Mutating an antibody Fv against an SH3b domain-containing protein from Kurthia

The target is an SH3b domain-containing protein from Kurthia, and the binder is an antibody Fv made of a heavy and a light chain. Residues are numbered sequentially along each chain.

Target sequence: MANRQTLSDIVTDCFKEQLMTNYVAKNPVYVRSGPGTGYEALGYLEKDEVVGVFCTAGAWCKVQFHHQIGYVNKLYLQELS

Starting design, heavy and light chains: VH: EVQLQQSGTVLARPGASVKMSCKASGYTFTDYDIHWVKQRPGQGLEWIGTISPGNGETSYNQKFKGKAKLTAVTSASTAYMEVSSLTNEDSAVYYCTRIPDGDYSTESYWGQGTSVTVSS VL: DVLMTQTPLSLPVSLGDQASISCRSSQSLKLRKGLFILEWYLQKPGQSPKLLIYKASDRASGVPDRFSGSGSGTDFTLKISRVEAEDLGVYYCFQTFSKPTFGGGTKLEIK

Predicted structure:
Amino acid sequence: MANRQTLSDIVTDCFKEQLMTNYVAKNPVYVRSGPGTGYEALGYLEKDEVVGVFCTAGAWCKVQFHHQIGYVNKLYLQELS
Amino acid sequence: EVQLQQSGTVLARPGASVKMSCKASGYTFTDYDIHWVKQRPGQGLEWIGTISPGNGETSYNQKFKGKAKLTAVTSASTAYMEVSSLTNEDSAVYYCTRIPDGDYSTESYWGQGTSVTVSS
Amino acid sequence: DVLMTQTPLSLPVSLGDQASISCRSSQSLKLRKGLFILEWYLQKPGQSPKLLIYKASDRASGVPDRFSGSGSGTDFTLKISRVEAEDLGVYYCFQTFSKPTFGGGTKLEIK
């Protein structure tokens, strides 16, 4: 069952929010509160930091960031295989 | 090379609407946000809003909600801004820009600006 | 919304002088120790703005090392160690910590 974000009424692949795939930050990057640079910054990932990704919304990955949901531009992430 | 090419000068009457364009080239359009910025003659820069072309998400300066509408057509690599119910206060140069996010040391890229003049 | 206040409004200098421009935010722009979401732009007459500094202190590609930025949460400074004629224009601070906002601008002019 998808748990949609109000900002994102995102038509995305976020139907698997209980499952995460590990990604690594290729470069230092901000974590945003919504899928865009116009949204408030929540934090910052260091290079090589691992983050769990629920899904993507265009260029933005929905991630588990500490105890909350964050968004990171996918250009800065690489899926761990 | 990265370029943002904006549409040409607009002369408009009060009460009309104008829709201006910002065509991106030299990069993957859906990978980066586009911000829109207003500058009245002899005045400073004012952020209007941001669009994320890959998902269509927008964020607006409260001052411009209902005044400006941001859209994007990904197949044309083009962002648009429509400014409605024009008044003299809307006479300005309007810029689109791609601004760095995170520890990304790229140059910022700005369009050349679209001049809008509202007169009766 | 974050209000960005720049001082001075106008800064007349002689070529070769040091220049210092201040930007104050109504809220902290600190993401964590040593990391601030604050940028500096220069708009030369008749041109679009160009990025000088991001993350408060990091120079953008191609920006001379005479430009330096510093800050402490709500108070940020741009310094030009030796002003050159090509530095003439209006400097803006800009934040994307929250909904983006610009400072009011500082006009650097040669005496």
């Amino acid at each position: 069952m998808a748990n949609r974000q109000t900002l994102s009424d995102i038509v995305t692949d976020c139907f698997k929010e209980q499952l995460m795939t590990n990604y690594v930050a290729k470069n230092p990057v901000y974590v945003r509160s919504g899928p865009g640079t116009g949204y408030e910054a929540l934090g910052y990932l260091e290079k090589d930091e691992v983050v769990g990704v629920f899904c993507t919304a265009g260029a933005w990955c929905k991630v588990q960031f500490h105890h909350q949901i964050g968004y990171v531009n996918k250009l800065y992430l690489q899926e761990l295989s | 090379e990265v370029q943002l090419q904006q549409s040409g000068t607009v002369l408009a009457r009060p009460g009309a609407s104008v829709k201006m364009s910002c065509k991106a080239s030299g990069y993957t359009f859906t990978d980066y946000d586009i911000h829109w910025v207003k500058q009245r003659p002899g005045q400073g820069l004012e952020w209007i809003g941001t669009i994320s072309p890959g998902n269509g998400e927008t964020s607006y300066n409260q001052k411009f909600k209902g005044k400006a509408k941001l859209t994007a057509v990904t197949s044309a690599s083009t962002a648009y801004m429509e400014v409605s119910s024009l008044t003299n206060e809307d006479s300005a140069v309007y810029y689109c820009t791609r601004i760095p996010d995170g520890d990304y040391s790229t140059e910022s890229y700005w369009g050349q600006g679209t001049s809008v003049t509202v007169s009766s | 919304d974050v209000l960005m206040t720049q001082t001075p409004l106008s800064l007349p200098v002689s070529l070769g002088d040091q220049a210092s421009i201040s930007c104050r935010s109504s809220q902290s722009l600190k993401l964590r120790k040593g990391l601030f979401i604050l940028e500096w732009y220069l708009q030369k007459p008749g041109q679009s703005p160009k990025l000088l500094i991001y993350k408060a202190s990091d120079r953008a590609s191609g920006v001379p090392d005479r430009f330096s930025g510093s800050g402490s949460g709500t108070d940020f400074t741009l310094k030009i160690s030796r002003v050159e004629a090509e530095d003439l224009g209006v400097y803006y601070c800009f934040q994307t910590f929250s909904k983006p906002t610009f400072g009011g601008g500082t006009k650097l002019e040669i005496k």

Every structure and every binding effect described here was computed by a model, not measured in a laboratory, so none should be taken as an experimental result.

The first variant carried three heavy-chain mutations, Ser52Ile/Glu57Met/Gly102Phe. Predicted binding was reduced, so the starting design remained the current lead. Ser52 and Glu57 sit in CDR-H2, where Ser52 hydrogen-bonded to the backbone of target Pro35, while Glu57 lay against Pro35 and hydrogen-bonded to target Tyr39. Gly102, in CDR-H3, made only slight contact with target Pro28, Val29 and Tyr30. The mutations replaced two polar side chains and a glycine with larger nonpolar ones, which may have cost those hydrogen bonds. The new side chains could not be placed reliably, so the structure does not settle the matter.

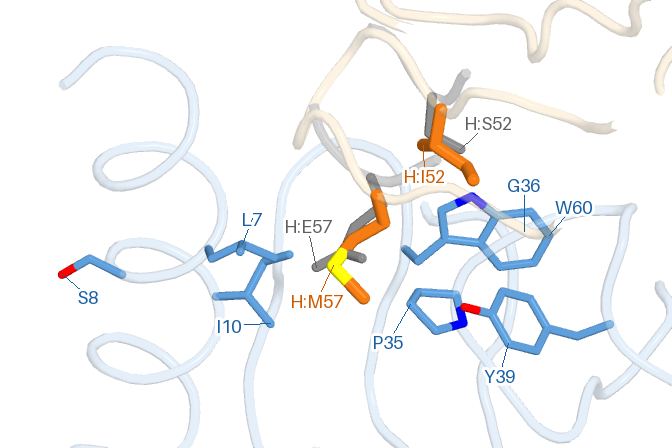
Close-up of heavy Glu57Met and Ser52Ile, with the old side chains in gray, the new ones in orange and target residues in blue, including Pro35, Gly36, Tyr39 and Trp60. These views use one predicted model apiece and draw its polar contacts as dashes; the description keeps to bonds found in a majority of the models.

The second variant joined heavy Ser59Asp with light Leu31Phe. It was inferior to the current lead, which stayed in place. Heavy Ser59, in CDR-H2, had touched target Gly38 and hydrogen-bonded to its backbone. Light Leu31, in CDR-L1, had filled a patch formed by target Tyr30, Ala41, Gly43 and Tyr44. Phenylalanine kept the nonpolar character at position 31 but added bulk, which may not have fitted that patch. Neither new side chain had a dependable modelled position, and the two effects cannot be separated.

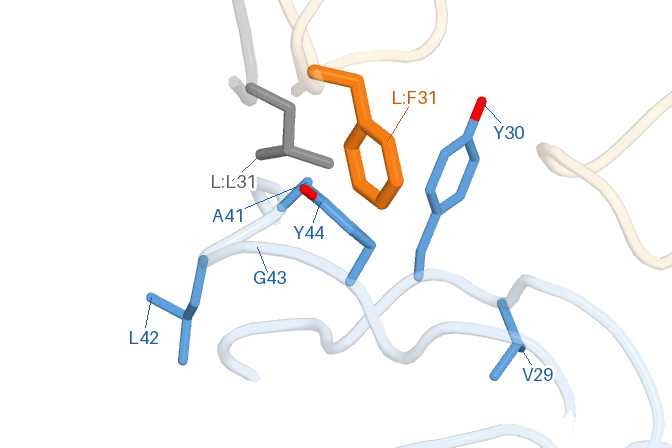
Close-up of light Leu31Phe beside target Tyr30, Ala41, Leu42, Gly43 and Tyr44.

Next came heavy Asn55Ser/Ser59Val with light Phe97Lys. Predicted binding was improved, and this variant became the current lead. In CDR-H2, Asn55 gave up a hydrogen bond to the backbone of target Ala57, and Ser55 made only light contact with Ala57 and Gly58. Val59 exchanged the serine's hydrogen bond for nonpolar contact with target Gly38 and Tyr39. In CDR-L3, Lys97 kept the backbone pairing with target Ala41, added a side-chain hydrogen bond to that residue's backbone, and formed a salt bridge with target Glu40. The opposite charges of Lys97 and Glu40 are a likely source of the gain, although the three mutations were not tested apart.

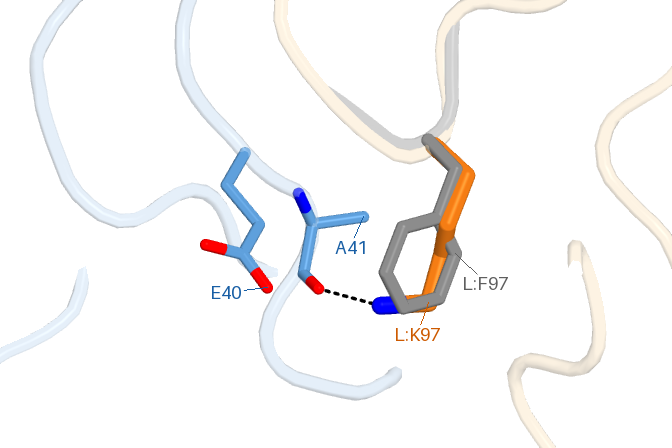
Close-up of light Phe97Lys beside target Glu40 and Ala41.

Two light-chain mutations followed, Leu31Glu/Lys97Leu. The modelled interface deteriorated sharply, and the current lead was kept. Leu31 had been resting against target Tyr30, Ala41, Leu42, Gly43 and Tyr44, while Lys97 held its salt bridge to target Glu40. The pair put a charge into a largely nonpolar patch and removed the lysine's charge next to Glu40, and either change could plausibly have been harmful. The model gave no trustworthy placement for Glu31 or Leu97.

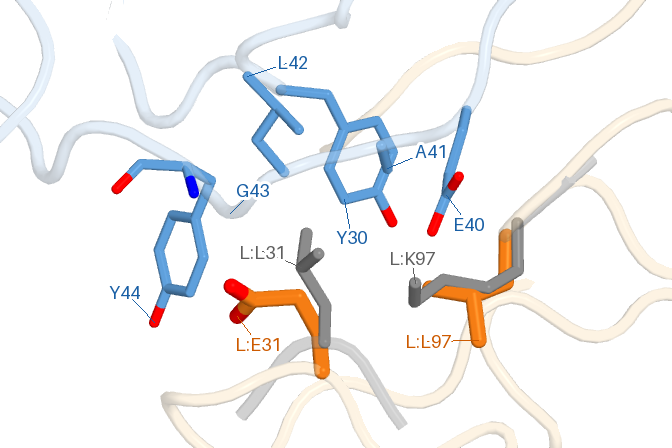
Close-up of light Leu31Glu and Lys97Leu, with target Tyr30, Glu40, Ala41, Leu42, Gly43 and Tyr44.

Heavy Ser52Met/Gly102Ile was then built on the current lead, and it too ranked below it, so neither mutation was carried forward. Met52 lost the hydrogen bond to the backbone of target Pro35 but touched Pro35 and Gly36. Ile102 gained contact with target Val29, Tyr30 and Tyr44. Elsewhere, heavy Asp101 no longer touched target Thr37, and light Lys97 lost its side-chain hydrogen bond to the backbone of Ala41. The added nonpolar contact perhaps did not repay those polar losses.

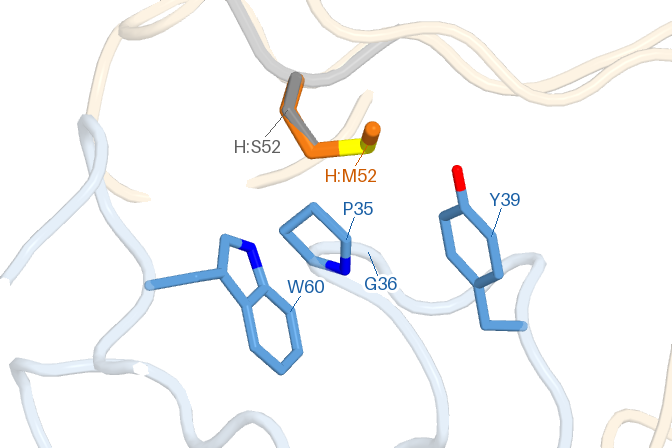
Close-up of heavy Ser52Met beside target Pro35, Gly36, Tyr39 and Trp60.

The variant with heavy Asp31Val/Asp33Ser and light Leu35Val left predicted binding essentially unchanged, and the lead was retained. In CDR-H1, Val31 preserved both the backbone hydrogen bond to target Asn73 and the contact with target Leu75, which suggests that the side-chain charge at 31 matters little. Ser33 kept a hydrogen bond to the backbone of target Thr37 but lost those that Asp33 had made to the Thr37 and Trp60 side chains. In CDR-L1, Val35 stayed against target Tyr44 and let go of Tyr30. Several hydrogen bonds appeared elsewhere, so gains and losses may have offset each other.

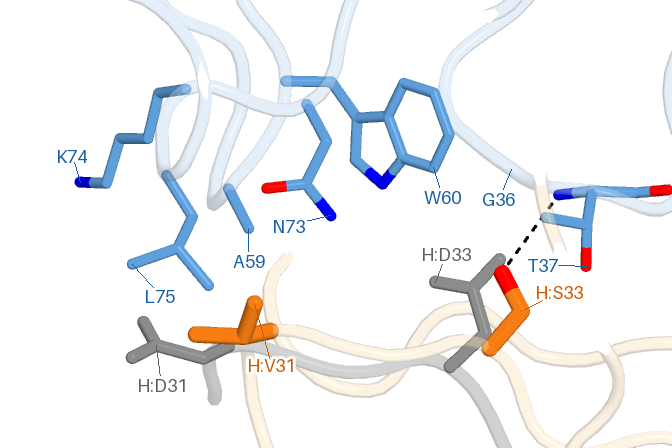
Close-up of heavy Asp31Val and Asp33Ser, with target Gly36, Thr37, Ala59, Trp60, Asn73, Lys74 and Leu75.

Heavy Asp33Thr/His35Gln, both in CDR-H1, came next. Predicted binding was reduced and the current lead stood. Thr33 hydrogen-bonded to target Thr37 and touched Gly36 and Trp60, but it lost the aspartate's hydrogen bonds to the Thr37 backbone and to Trp60. Gln35 kept the hydrogen bond that His35 had made to Thr37, without the accompanying side-chain contact. The thinner hydrogen bonding at position 33 is one possible reason.

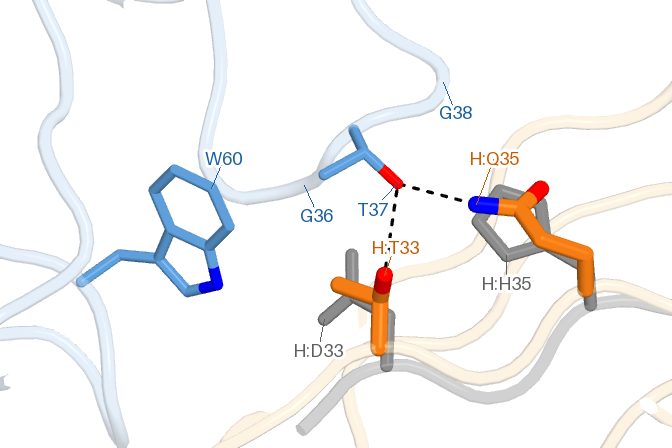
Close-up of heavy Asp33Thr and His35Gln beside target Gly36, Thr37, Gly38 and Trp60.

Heavy Asp31Asn with light Ile37Leu gave no meaningful change in predicted binding, and the lead was not replaced. Asn31 made the same backbone hydrogen bond to target Asn73 and the same contact with Leu75 as Asp31. In CDR-L1, Leu37 lay against target Tyr30 just as Ile37 had. Both swaps are conservative in size, which fits the unchanged contacts.

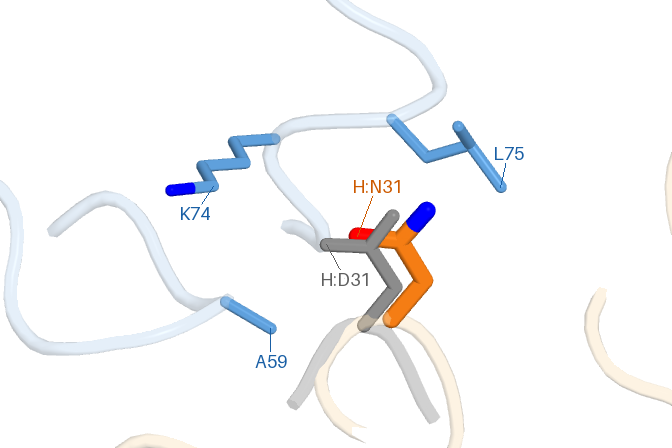
Close-up of heavy Asp31Asn beside target Ala59, Lys74 and Leu75.

Heavy Glu57Ser/Tyr104Leu with light Pro100Ile also finished level with the current lead, which was kept. Ser57 retained the hydrogen bond to target Tyr39 but lost contact with Pro35. In CDR-H3, Leu104 still touched target Asn27 and Tyr76 and reached Leu75, so an aromatic ring may not be essential there. In CDR-L3, Ile100 no longer held the proline's steady contact with target Gly38. New heavy-chain contacts from Asp101 and Gly102 accompanied small losses in the light chain.

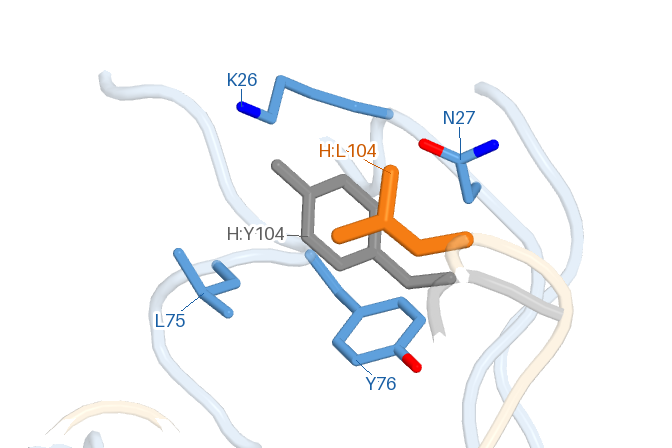
Close-up of heavy Tyr104Leu beside target Lys26, Asn27, Leu75 and Tyr76.

Heavy Glu57Val/Ser105Asn was superior to the current lead and replaced it. Val57 lost the glutamate's hydrogen bond to target Tyr39 but lay against both Tyr39 and Pro35. A compact nonpolar side chain plausibly suits those two neighbors. In CDR-H3, Asn105 formed a backbone hydrogen bond to target Tyr76, where Ser105 had made only faint contact. The variant does not show which mutation brought the gain.

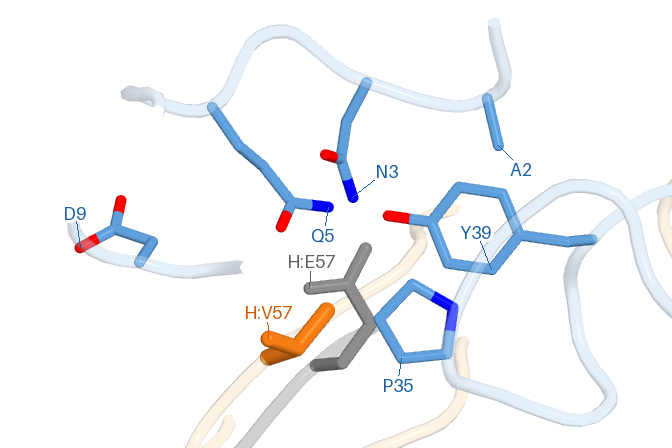
Close-up of heavy Glu57Val, with target Ala2, Asn3, Gln5, Asp9, Pro35 and Tyr39.

With heavy Gly54Ala and light Leu35Val, predicted binding was again about the same, and the current lead was unchanged. Ala54, in CDR-H2, made firmer contact with target Gly58 than glycine had. Val35 kept the leucine's contact with target Tyr44, as expected of a slightly smaller nonpolar side chain. Heavy Tyr104 lost its contact with target Leu75.

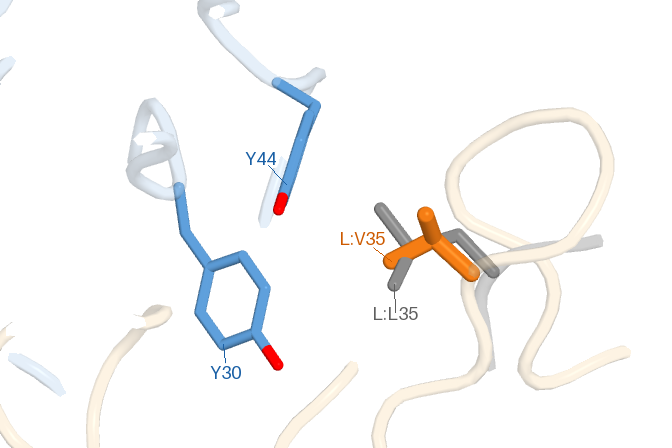
Close-up of light Leu35Val beside target Tyr30 and Tyr44.

Heavy Val57Tyr/Asp101Phe with light Leu31Asp produced an inferior variant, and the lead was kept. Tyr57 touched target Val11 and Pro35 but no longer Tyr39. Phe101, in CDR-H3, gained contact with target Trp60, Asn73 and Tyr76 but gave up the salt bridge between Asp101 and target Arg32. Asp31 replaced the leucine's broad nonpolar contact with one hydrogen bond to target Tyr30. The whole binding pose also shifted, so the loss cannot be assigned to one position, though the missing charge pair at 101 may have contributed.

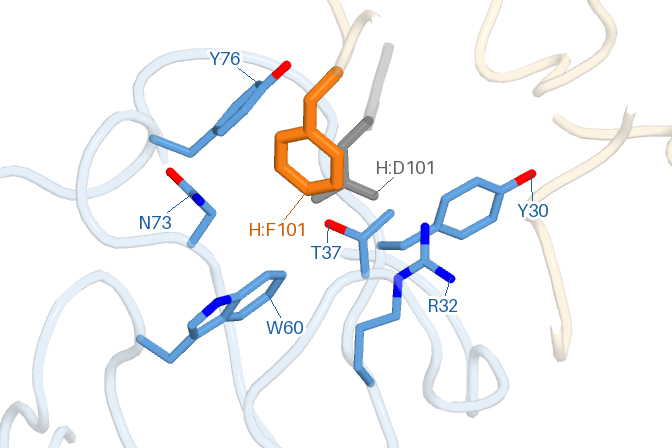
Close-up of heavy Asp101Phe, with target Tyr30, Arg32, Thr37, Trp60, Asn73 and Tyr76.

Heavy Asp33Tyr was combined with light Leu35Ser/Lys99Arg. Predicted binding fell heavily, and the current lead remained. Asp33 had hydrogen-bonded to target Thr37 and Trp60, Leu35 had rested on target Tyr44, and Lys99, in CDR-L3, had only brushed target Gly38. Tyrosine is far bulkier than aspartate and lacks its charge, which makes position 33 a reasonable suspect. None of the new side chains was placed with confidence, so this remains a guess.

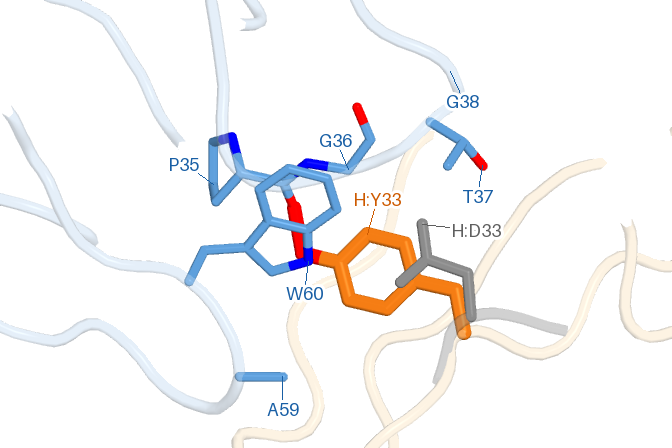
Close-up of heavy Asp33Tyr, with target Pro35, Gly36, Thr37, Gly38, Ala59 and Trp60.

The next variant paired heavy Asp101Thr with light Arg32Tyr. It scored below the current lead, which was retained. Thr101 touched target Tyr76 but lost the aspartate's salt bridge to target Arg32, its contact with Thr37 and its backbone hydrogen bond to Tyr76. In CDR-L1, Tyr32 met target Tyr44 only weakly and could not replace the arginine's salt bridge to target Glu46. Losing two charge pairs together is a likely cause.

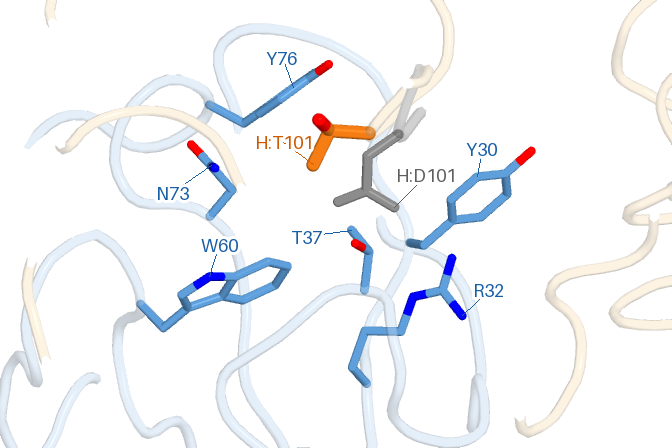
Close-up of heavy Asp101Thr, with target Tyr30, Arg32, Thr37, Trp60, Asn73 and Tyr76.

Heavy Asp33Gln with light Lys97His was much worse by prediction, and neither mutation was adopted. The aspartate's hydrogen bonds to target Thr37 and Trp60 were at stake, as was the lysine's salt bridge to target Glu40. Glutamine is uncharged and longer than aspartate, and histidine is a less dependable positive charge than lysine. With neither replacement confidently positioned, the contacts cannot say which mattered more.

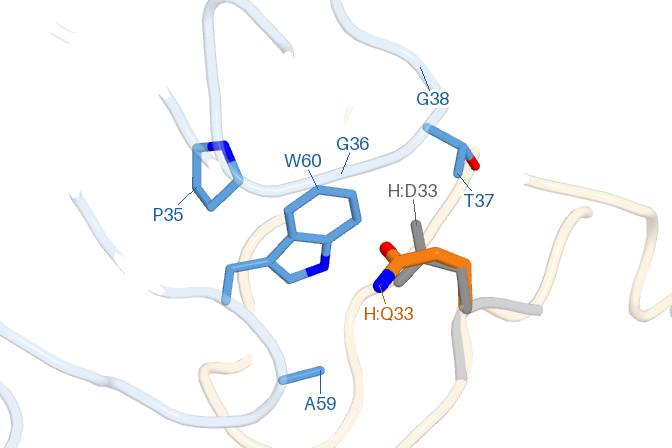
Close-up of heavy Asp33Gln, with target Pro35, Gly36, Thr37, Gly38, Ala59 and Trp60.

Heavy Tyr32Met/Gly54Ala improved predicted binding by a large margin and became the current lead. Met32, in CDR-H1, touched target Leu75 as Tyr32 had, and Ala54 again lay against target Gly58. Heavy Tyr104 gained a backbone hydrogen bond to target Tyr76. Because Gly54Ala had made little difference alongside light Leu35Val, Tyr32Met is the likelier source, perhaps because flexible, nonpolar methionine suits Leu75. The listed contacts hardly account for so large a gain.

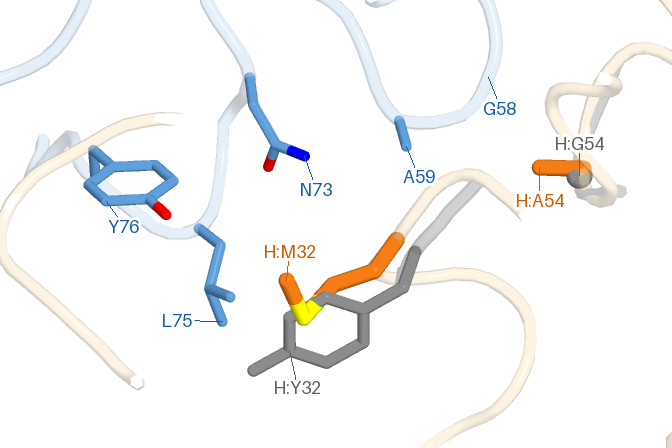
Close-up of heavy Tyr32Met and Gly54Ala, with target Gly58, Ala59, Asn73, Leu75 and Tyr76.

Heavy Met32Phe/Asp103Ile with light Thr96Glu was far inferior, so the current lead was kept. Phe32 still touched target Leu75. Ile103, in CDR-H3, stayed against target Pro28 but lost the backbone pairing that Asp103 had made with it. Glu96, in CDR-L3, kept the backbone hydrogen bond to target Arg32 but not the threonine's side-chain one. Other heavy-chain hydrogen bonds also disappeared, and this combined loss of polar contacts may explain the drop.

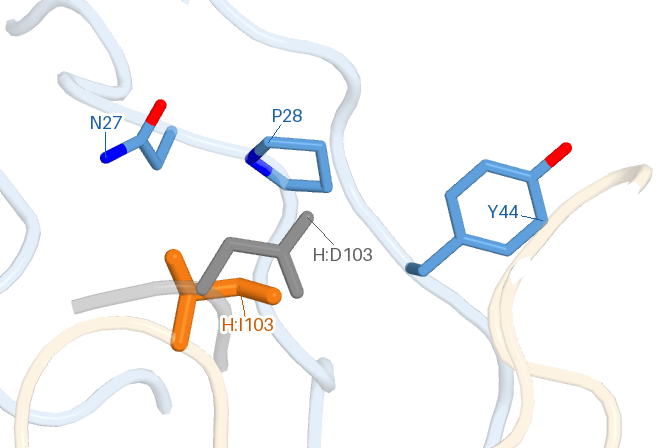
Close-up of heavy Asp103Ile beside target Asn27, Pro28 and Tyr44.

Heavy Val57Ile/Gly102Met reduced predicted binding, and the current lead was not displaced. Ile57 kept contact with target Pro35 but moved from Tyr39 to Ile10. Met102 spread over target Pro28, Val29, Tyr30 and Tyr44, while the backbone hydrogen bond from Gly102 to target Tyr76 was lost. Asp101 also lost its backbone hydrogen bonds to Tyr30 and Tyr76. The bulk added at position 102 may have disturbed this part of CDR-H3.

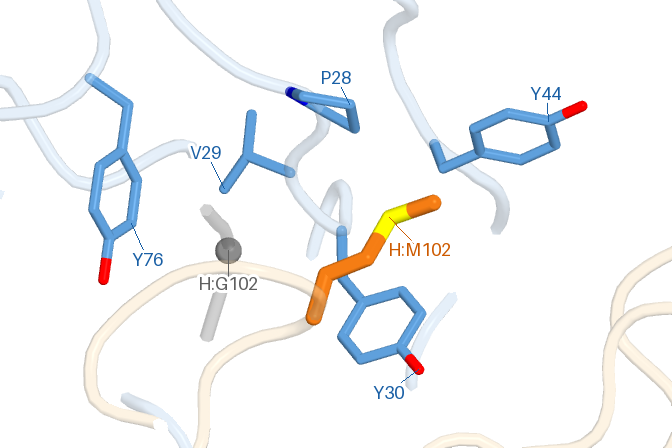
Close-up of heavy Gly102Met beside target Pro28, Val29, Tyr30, Tyr44 and Tyr76.

The best design overall was therefore the one carrying heavy Tyr32Met, Gly54Ala, Asn55Ser, Glu57Val, Ser59Val and Ser105Asn with light Phe97Lys. Its predicted binding was far better than that of the starting design.

Final design, heavy and light chains: VH: EVQLQQSGTVLARPGASVKMSCKASGYTFTDMDIHWVKQRPGQGLEWIGTISPASGVTVYNQKFKGKAKLTAVTSASTAYMEVSSLTNEDSAVYYCTRIPDGDYNTESYWGQGTSVTVSS VL: DVLMTQTPLSLPVSLGDQASISCRSSQSLKLRKGLFILEWYLQKPGQSPKLLIYKASDRASGVPDRFSGSGSGTDFTLKISRVEAEDLGVYYCFQTKSKPTFGGGTKLEIK

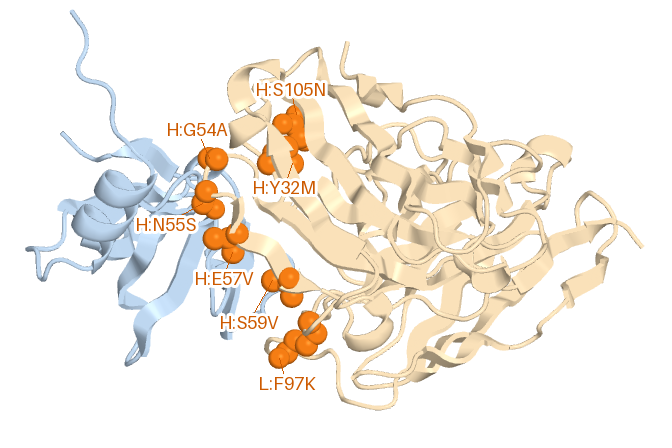
The whole final complex, with the target in pale blue, the binder in pale orange and the side chains that differ from the start shown as orange spheres.

Taken together, the predictions favor a binder that matches charges at the target's edges and keeps nonpolar side chains on its tyrosine-rich surface. Light Lys97 suits target Glu40, light Arg32 suits Glu46, and heavy Asp101 suits Arg32. Variants that removed these charges all fell behind, though always alongside other mutations. Heavy Asp33 is best kept for its hydrogen bonds to Thr37 and Trp60: serine was tolerated in one combination, while threonine, tyrosine and glutamine appeared only in weaker variants.

Light position 31 favors leucine against Tyr30, Ala41 and Tyr44; acids and phenylalanine there accompanied losses. Light 35 accepts leucine or valine, and light 37 isoleucine or leucine. Heavy 57 seems to want a compact side chain that stays on Pro35 and Tyr39, and valine did best. Heavy 32 appears to favor methionine near Leu75, while heavy 31 is forgiving because its backbone makes the hydrogen bond to Asn73.

The predictions advise against large nonpolar side chains at heavy Gly102, since phenylalanine, isoleucine and methionine all came with reduced binding, even where they added contacts. They also favor keeping heavy Ser52, with its hydrogen bond to the Pro35 backbone, and heavy Asp103, with its backbone pairing to Pro28. As most mutations were tested in groups, these are leanings rather than settled rules.